Reshaping a nanobody against an Fe2OG dioxygenase

The surface covered by this nanobody consisted mostly of loops, with a few strand residues, and mixed charged side chains with nonpolar ones. It belonged to an Fe2OG dioxygenase domain-containing protein from Pseudomonadota. Nothing here was measured: every structure and every effect on binding was a computational prediction.

The target sequence was: MTTGLDRLCTRLDSRQLISALGRLPAEQSLAVPCLDEHERQTLVSLVDSLTYQSASPVMGGATTPVYQDFELCYDIPPDHQLWELARYLEKRIATTIKKAGLQGHDALQFNDLIVQNYPPGCQGITPHRDHVRYRIVVAIFLLTGDGNFCTCDDRKGVGAKTIPAVPGDLLLMTAPGLVEEKPGPLHFVNGVTRRRRTIGLRYDTHAIINKDLQKT

The starting nanobody was: EVQLVESGGGLVQAGGSLRLSCAASGRNIVRYSFGWFRQAPGKERTFVARIDSGDGETYYADSVKGRFTISRDNAKNTVYLQMNSLKPEDTAIYYCAASRDIYDDLGFQYWGQGTQVTVSS

Here is the predicted structure of the unmutated complex.
């Protein structure tokens, strides 16, 4: 039994992860086993202690709005335990990207952490693509709940493919920089009937303090 | 969540200059893009300038190019709008806006209360 977050993910089998990352360029998103029951419950307790706010109900521009119906906790303090999990997974994923012959292992930094909470019966989130600032790979721990996490071909959800996943799985999704500059997929969440809890990890190239901005 | 407070507005003669400031408070302000918008009496709010997070790329409305400059100071979490060669048609309430830019389409989610700029002839 682990007591720290820097050694979780006992079901994340290295051979299966290498195989999964090899499939990821073509499939754009997939899920793998990751957390055992004890690890999952530990993370549930940890995220339940956070303070959540409602997501803005509409994001994006007038011609491509993204509708959101969930709660989130952004801006996790840098000394929070969840950052131990982020650094651990970063090392695992970067090593596996290298072994799978993909790009970005030397740049990957899971420096963006978002915890999401989808109440039962919420509308989820409509088809959208992440900003190009988020690079290499997106990793999402599914802690509880149901819902359909889908990729799709357009912002109306045409061509939707449900990514099979259960609580304890790690969802992976491509982003620019994994296979050259290929953009990540359009994706959405719907069908939430039981409280869905996720921990999202991304590499945000805009998270570094930027000295090129002028003082006046 | 981000809160924005504008300052620096006032009365200035045509041809003059004014510098607006926008103090941002919240966590991870460096990750946000910022913009200035303005609203003249009886008109719709319109875009003035934007500065992106990360590389700090700037964008301007055609009506202000060459006269206005947006900048940011990440150490002070402050955004500026330097307005030169002011014209009476620049008279408006100026709003600071911020966006986290988490999706591939741009929009602003946080807004200040505005600061009045009046340019007299």
């Amino acid at each position: 039994m682990t007591t720290g977050l820097d050694r979780l993910c006992t079901r994340l089998d290295s051979r299966q992860l290498i195989s999964a990352l090899g499939r990821l360029p073509a499939e754009q998103s997939l899920a793998v086993p990751c957390l055992d029951e004890h690890e999952r419950q530990t993370l549930v307790s940890l995220v339940d202690s956070l303070t959540y706010q409602s997501a803005s109900p509409v994001m994006g521009g007038a011609t491509t709005p993204v509708y959101q119906d969930f709660e989130l906790c952004y801006d996790i303090p840098p000394d929070h335990q969840l950052w131990e999990l982020a650094r651990y997974l970063e090392k695992r994923i970067a090593t596996t990207i290298k072994k799978a012959g993909l790009q970005g292992h030397d740049a990957l930094q899971f420096n963006d952490l978002i915890v999401q909470n989808y109440p039962p019966g919420c509308q989820g989130i409509t088809p959208h693509r992440d900003h190009v600032r988020y690079r290499i790979v997106v990793a999402i721990f599914l802690l509880t709940g149901d819902g359909n996490f889908c990729t799709c071909d357009d912002r109306k959800g045409v061509g939707a493919k449900t990514i099979p996943a259960v609580p304890g799985d790690l969802l992976l999704m491509t982003a620019p920089g994994l296979v050259e500059e290929k953009p990540g997929p359009l994706h959405f969440v719907n069908g939430v009937t039981r409280r869905r809890r996720t921990i999202g990890l991304r590499y945000d190239t805009h998270a570094i303090i930027n000295k090129d901005l002028q003082k006046t | 969540e981000v809160q924005l407070v504008e300052s620096g507005g006032g009365l200035v003669q045509a041809g003059g200059s004014l510098r607006l400031s926008c103090a941002a408070s919240g966590r991870n302000i460096v990750r946000y893009s910022f913009g200035w918008f303005r609203q003249a009496p009886g008109k719709e709010r319109t875009f003035v300038a934007r500065i992106d997070s990360g590389d700090g790329e700037t964008y301007y409305a055609d009506s202000v190019k060459g006269r206005f400059t947006i900048s940011r100071d990440n150490a002070k979490n402050t955004v500026y709008l330097q307005m030169n060669s002011l014209k009476p048609e620049d008279t408006a309430i100026y709003y600071c806006a911020a966006s986290r830019d988490i999706y591939d389409d741009l929009g602003f989610q946080y807004w200040g209360q505005g600061t009045q700029v009046t340019v007299s002839s």

Numbering ran sequentially along each chain, not by an antibody scheme. The binder's CDR1 loop lay near target D75 and D112, CDR2 met target H206, and CDR3 stretched from target Y74 to the loops around target H128 and M59. Each mutant was compared with its parent, the best design up to that point.

The first mutant was Y103F+D105V, in CDR3. Y103 had rested against target M59, V66, I125 and H128 and hydrogen-bonded to target Q68, while D105 had bonded to target G61 and T64. The calculation suggested far better binding, and this became the parent. F103 gave up the hydrogen bond, V105 settled against target M59, G60 and V66, and binder L106 gained a backbone bond to target G60. Valine plausibly suited that nonpolar patch better than aspartate, although neither substitution was tested alone.

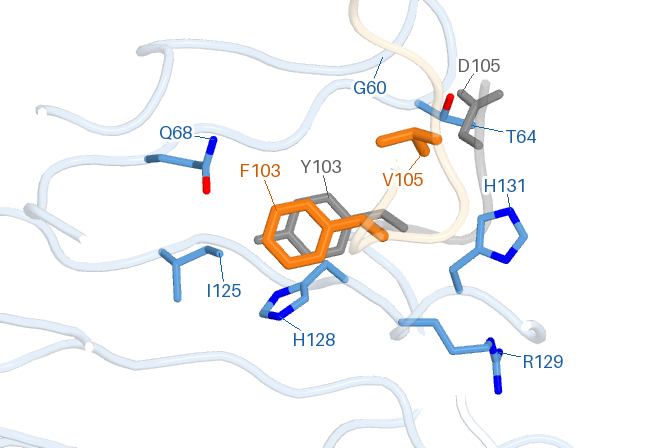
Y103F+D105V is shown near target G60, T64, Q68 and H128, with old side chains gray, new ones orange and target residues blue. Here and below, any dashes link polar atoms that lie close in one sampled model; the text goes by what most predictions agree on, which may be fewer bonds.

Next came N28P+R31T, in CDR1. N28 had hydrogen-bonded to target D75, and R31 had formed salt bridges with target D112 and D204 and a bond to the backbone of target N111. Relative to the parent, the predicted interaction was much weaker. Proline made no lasting contact, and threonine kept only a backbone bond to target R133. Leaving those aspartates with fewer partners was the likely cost.

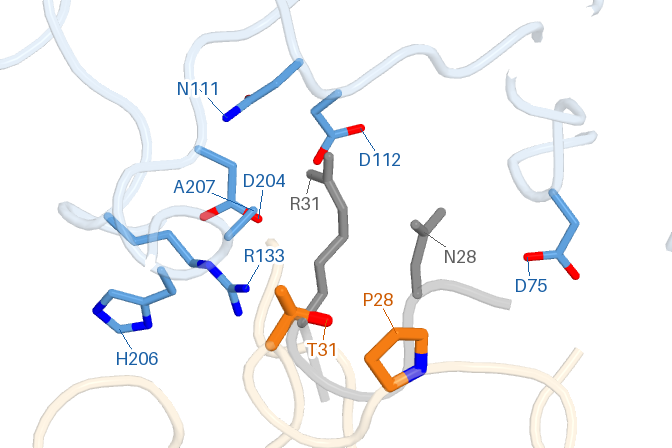
N28P+R31T is shown with target D75, D112 and D204.

R27G+R31K changed that same R31 together with R27, which had bonded to the backbone of target D75 and leaned on target P77. Predicted affinity decreased. Lysine kept the salt bridge to target D112 but not to D204, glycine only grazed target D75, and binder N28 lost its bond there. Lysine may have been unable to span two carboxylates as arginine had, though losing R27 could also explain the drop.

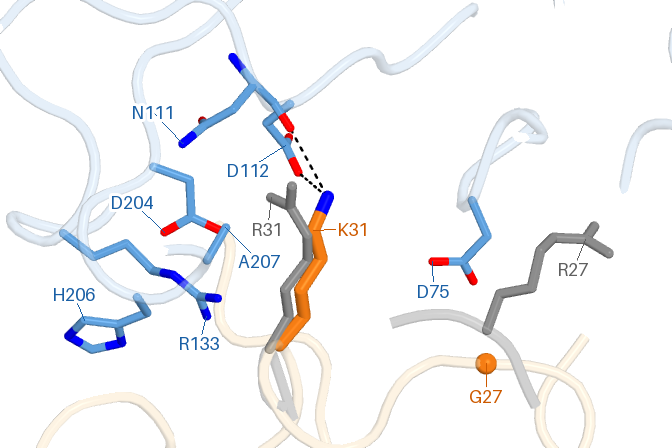
R27G+R31K is shown with target D75, D112 and D204.

R31E+V105H+Q109M altered the bridging arginine, the valine on the nonpolar patch, and CDR3's Q109, which had lain against target M59. It was flagged as probably much looser than the parent. No reliable placement emerged, so there were no contacts to read. A glutamate facing two target aspartates would be expected to repel them, but that remained an inference.

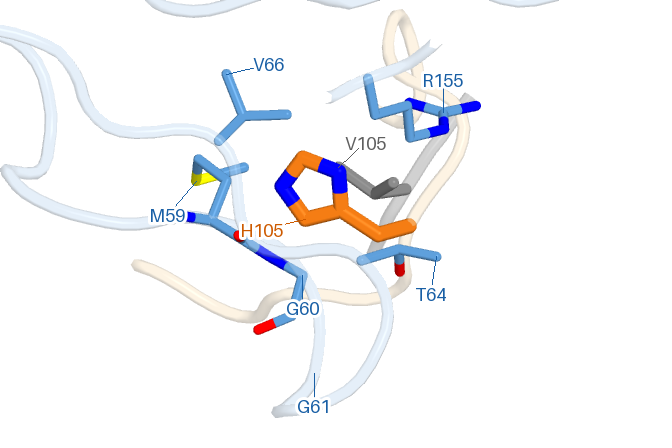
V105H is laid onto the parent's pose near target M59, G60 and V66.

D101G+I102L+L106P lay wholly in CDR3. The three old residues had used their backbones to bond to target R133, H131 and G60, respectively, and I102 had also touched target Y74, I114 and Y134. Taking on these substitutions was predicted to improve binding, and the mutant became the parent. L102 and P106 kept their backbone bonds, proline added packing against target G60, and binder R100 took over the bond to target R133. Proline may have stiffened the loop usefully, but with the isoleucine's packing gone, the contacts did not clearly explain the gain.

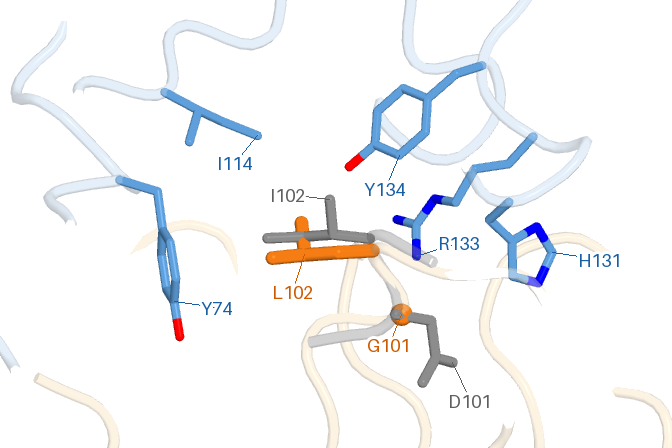
D101G+I102L is shown with target Y74, H131, R133 and Y134.

R31N+L102N put asparagine in place of both the bridging arginine and the leucine whose backbone had paired with target H131. The modelling pointed to far poorer binding. N31 traded its salt bridges for a bond to the backbone of target I208, while N102 gained hydrogen bonds to target Y74, Y134 and R202. Apparently these did not repay the losses, perhaps because polar groups must shed water to make such bonds.

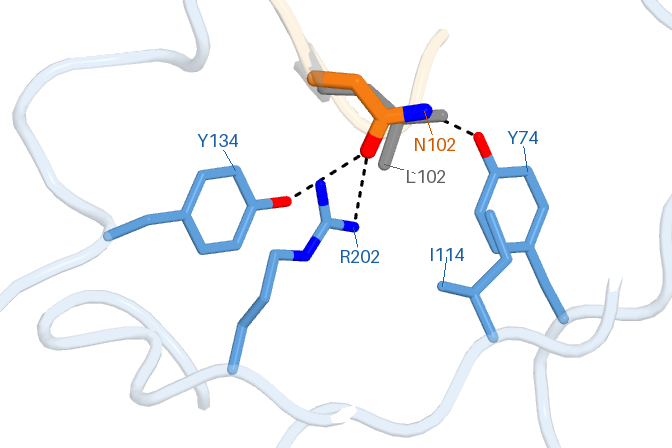
L102N is shown among target Y74, Y134 and R202.

In S53Y+R100M, the CDR2 serine had hydrogen-bonded to target H206, and the CDR3 arginine had formed salt bridges with target D75 and D112. Against the parent, the computed interaction was much weaker. The binder shifted, with Y53 now meeting target R133 and D204. M100 still lay against target Y74 but could make neither salt bridge. The lost charge, the added bulk at position 53, or both could have been responsible.

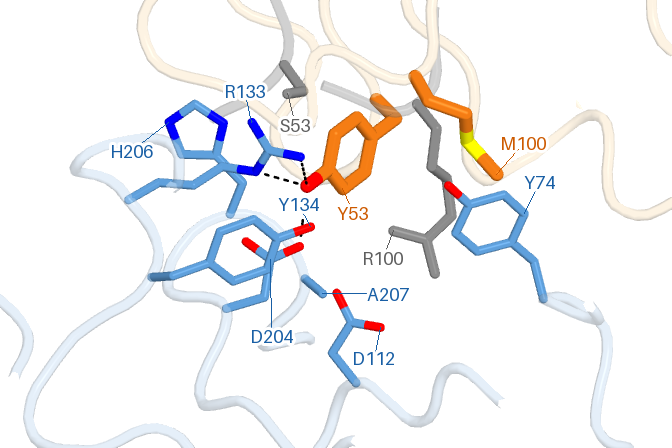
S53Y+R100M is shown with target Y74, D112, R133 and D204.

V30I+F103Y+F108Y returned a hydroxyl to F103, which had sat against target M59, Q68, I125 and H128. Binder V30 and F108 had only brushed target H206 and M59, respectively. Predicted affinity was roughly maintained, and the parent stayed. I30 reached target I209 and Y103 bonded to target Q68, but binder D104 lost its salt bridge to target R129. Gains and losses may have cancelled.

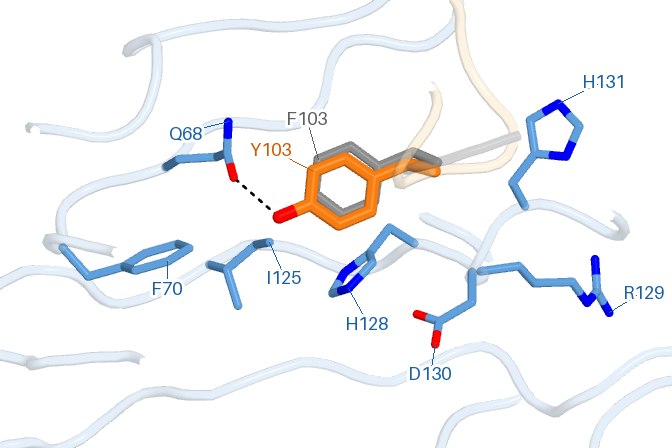
F103Y is shown beside target Q68, I125 and H128.

G54N+L102A enlarged a CDR2 glycine that had skimmed target H206 and shortened the leucine paired with target H131. This came out as probably far looser than the parent. N54 bonded to the backbone of target H206 and A102 kept its backbone pairing, but binder R31 and Y110 lost bonds to target R133 and Y74, respectively. Alanine may have left a gap, or position 54 may have needed glycine's flexibility; the contacts did not settle it.

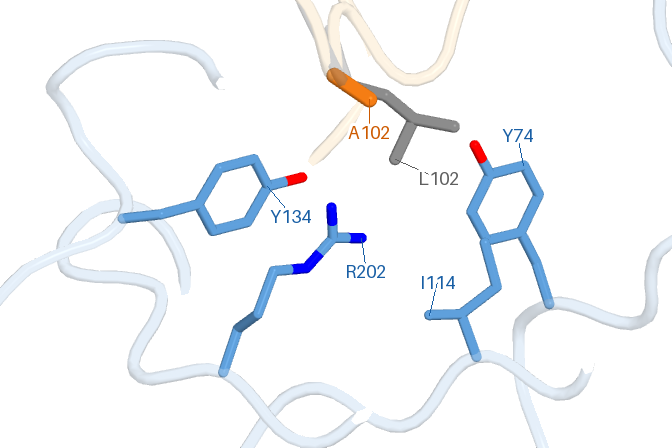
L102A is shown near target Y74, I114 and Y134.

G54D+L102P revisited those two positions, beside target H206 and H131. The predicted result was a large loss of binding, and the binder could not be placed with confidence. Proline lacks an amide hydrogen and restricts the backbone, so it may have disrupted the pairing with target H131, though the aspartate could have contributed.

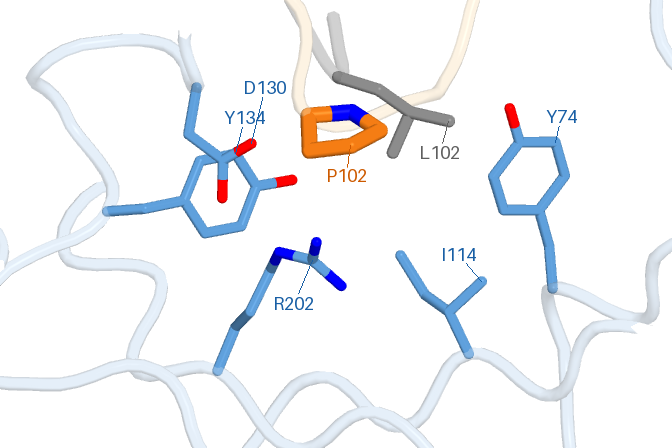
L102P is shown near target Y74, D130 and Y134.

S99D+F103Y combined a change at a CDR3 serine that had made no stable target contact with another look at the ring beside target Q68. The calculation suggested better binding, and this became the parent. Y103 regained its bond to target Q68 and binder V105 again touched target V66, while D99 scarcely reached target M59. Because tyrosine had brought no net gain in different company, D99 may have helped by shaping the loop, but its contacts offered no explanation.

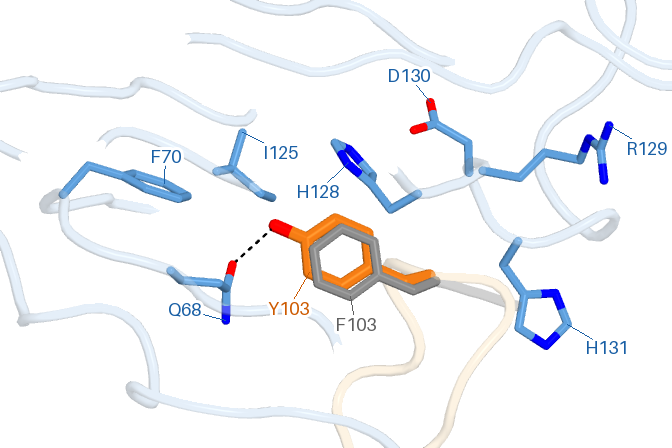
F103Y is shown with target Q68, F70, I125 and H128.

Then came N28G+G101S+D104W. N28 had bonded to target D75, G101 had lightly touched target H131, R133 and Y134, and D104 had paired backbones with target R129 and formed a salt bridge with target R155. Relative to the parent, the modelled interaction was far weaker. No dependable pose was found. Tryptophan could not have kept the salt bridge and may have crowded the site, but its effect was not separable from the others.

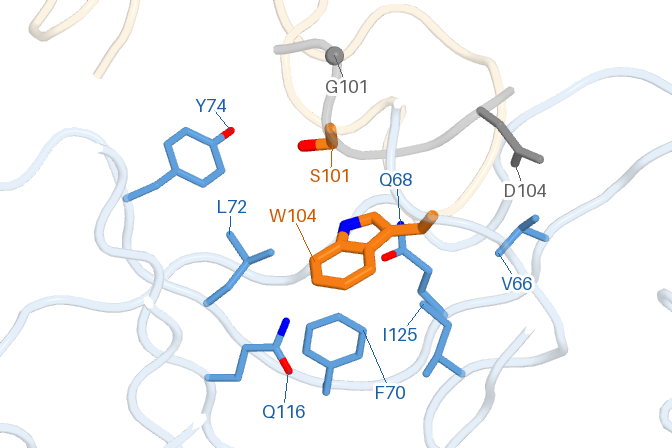
G101S+D104W is laid onto the parent's pose near target Q68, F70 and Y74.

R27G+Y32F changed two CDR1 residues that had both hydrogen-bonded to target D75, the arginine through that residue's backbone. Computed affinity decreased. Neither replacement kept its bond, and binder N28 also let go of target D75, as it had in the earlier mutant carrying R27G. This suggested that the three residues held that aspartate as a network.

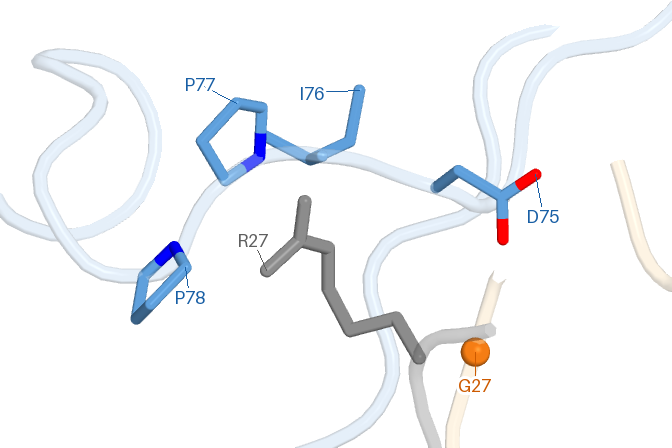
R27G is shown beside target D75 and P77.

In V30G+V105S+Q109H, V30 had by now been resting on target I209, V105 had covered target M59, G60 and V66, and Q109 had made only glancing contacts. The mutant was predicted to bind much more loosely than the parent. G30 lost target I209, S105 turned to hydrogen bonding with target G60 and T64, and H109 met target S56 and M59. The new contacts seemingly could not replace the two valines' nonpolar packing.

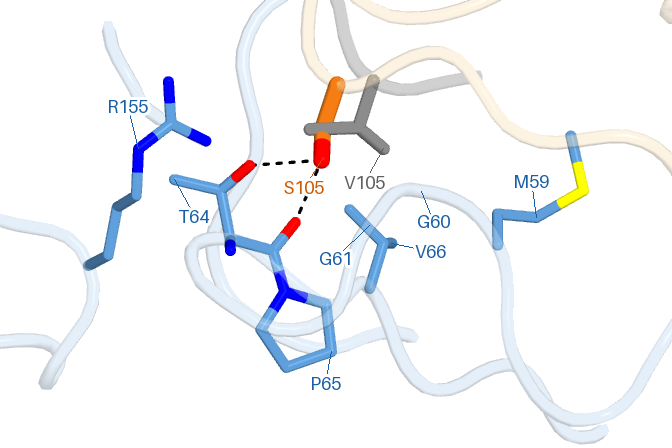
V105S is shown with target M59, G60, T64 and V66.

R31I+G54L placed nonpolar side chains where arginine had bridged target D112 and D204 and glycine had grazed target H206 and L213. Adopting the pair was predicted to cause a large loss of binding. I31 still touched target A207 and L54 lay against target H206 and I209, but both salt bridges vanished, and binder S53 lost its bond to target R133. Extra packing probably could not compensate for the missing charge.

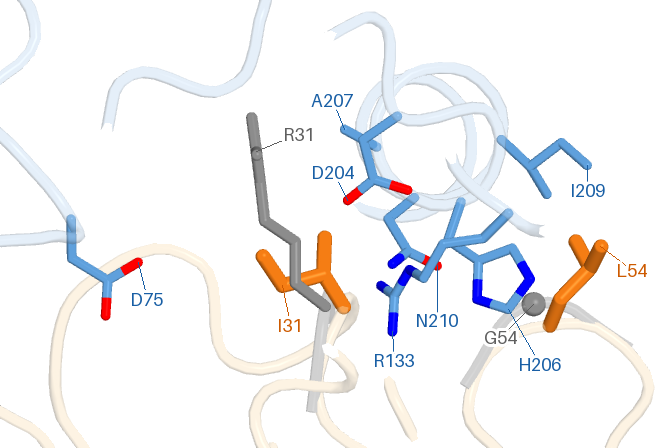
R31I+G54L is shown with target D204, H206, A207 and I209.

The best design overall was therefore the parent that emerged from S99D+F103Y, predicted to bind far better than the start, with a confidently modelled interface. It carried S99D+D101G+I102L+D105V+L106P, all in CDR3, position 103 having returned to tyrosine.

Its sequence was: EVQLVESGGGLVQAGGSLRLSCAASGRNIVRYSFGWFRQAPGKERTFVARIDSGDGETYYADSVKGRFTISRDNAKNTVYLQMNSLKPEDTAIYYCAADRGLYDVPGFQYWGQGTQVTVSS

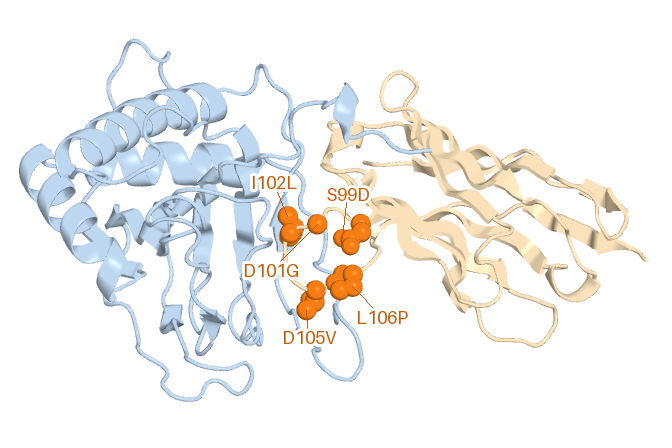
The final complex is shown with the target pale blue, the binder pale orange and side chains that differ from the start as orange spheres.

So what did this target want? Substitutions always came in groups, so each positional lesson was an inference. The predictions favored arginines at binder positions 31 and 100, facing the acidic patch of target D75, D112 and D204, with binder R27, N28 and Y32 hydrogen-bonding around target D75. In CDR3 they favored a sizeable aliphatic residue at 102 with its backbone paired to target H131, tyrosine or phenylalanine at 103, aspartate at 104 opposite target R155, and valine at 105 on the nonpolar patch, in a loop that also carried D99, G101 and P106. They argued against removing those arginines, enlarging binder S53 or G54, putting a small, polar or proline residue at 102, and trading the packing at 105 for hydrogen bonds.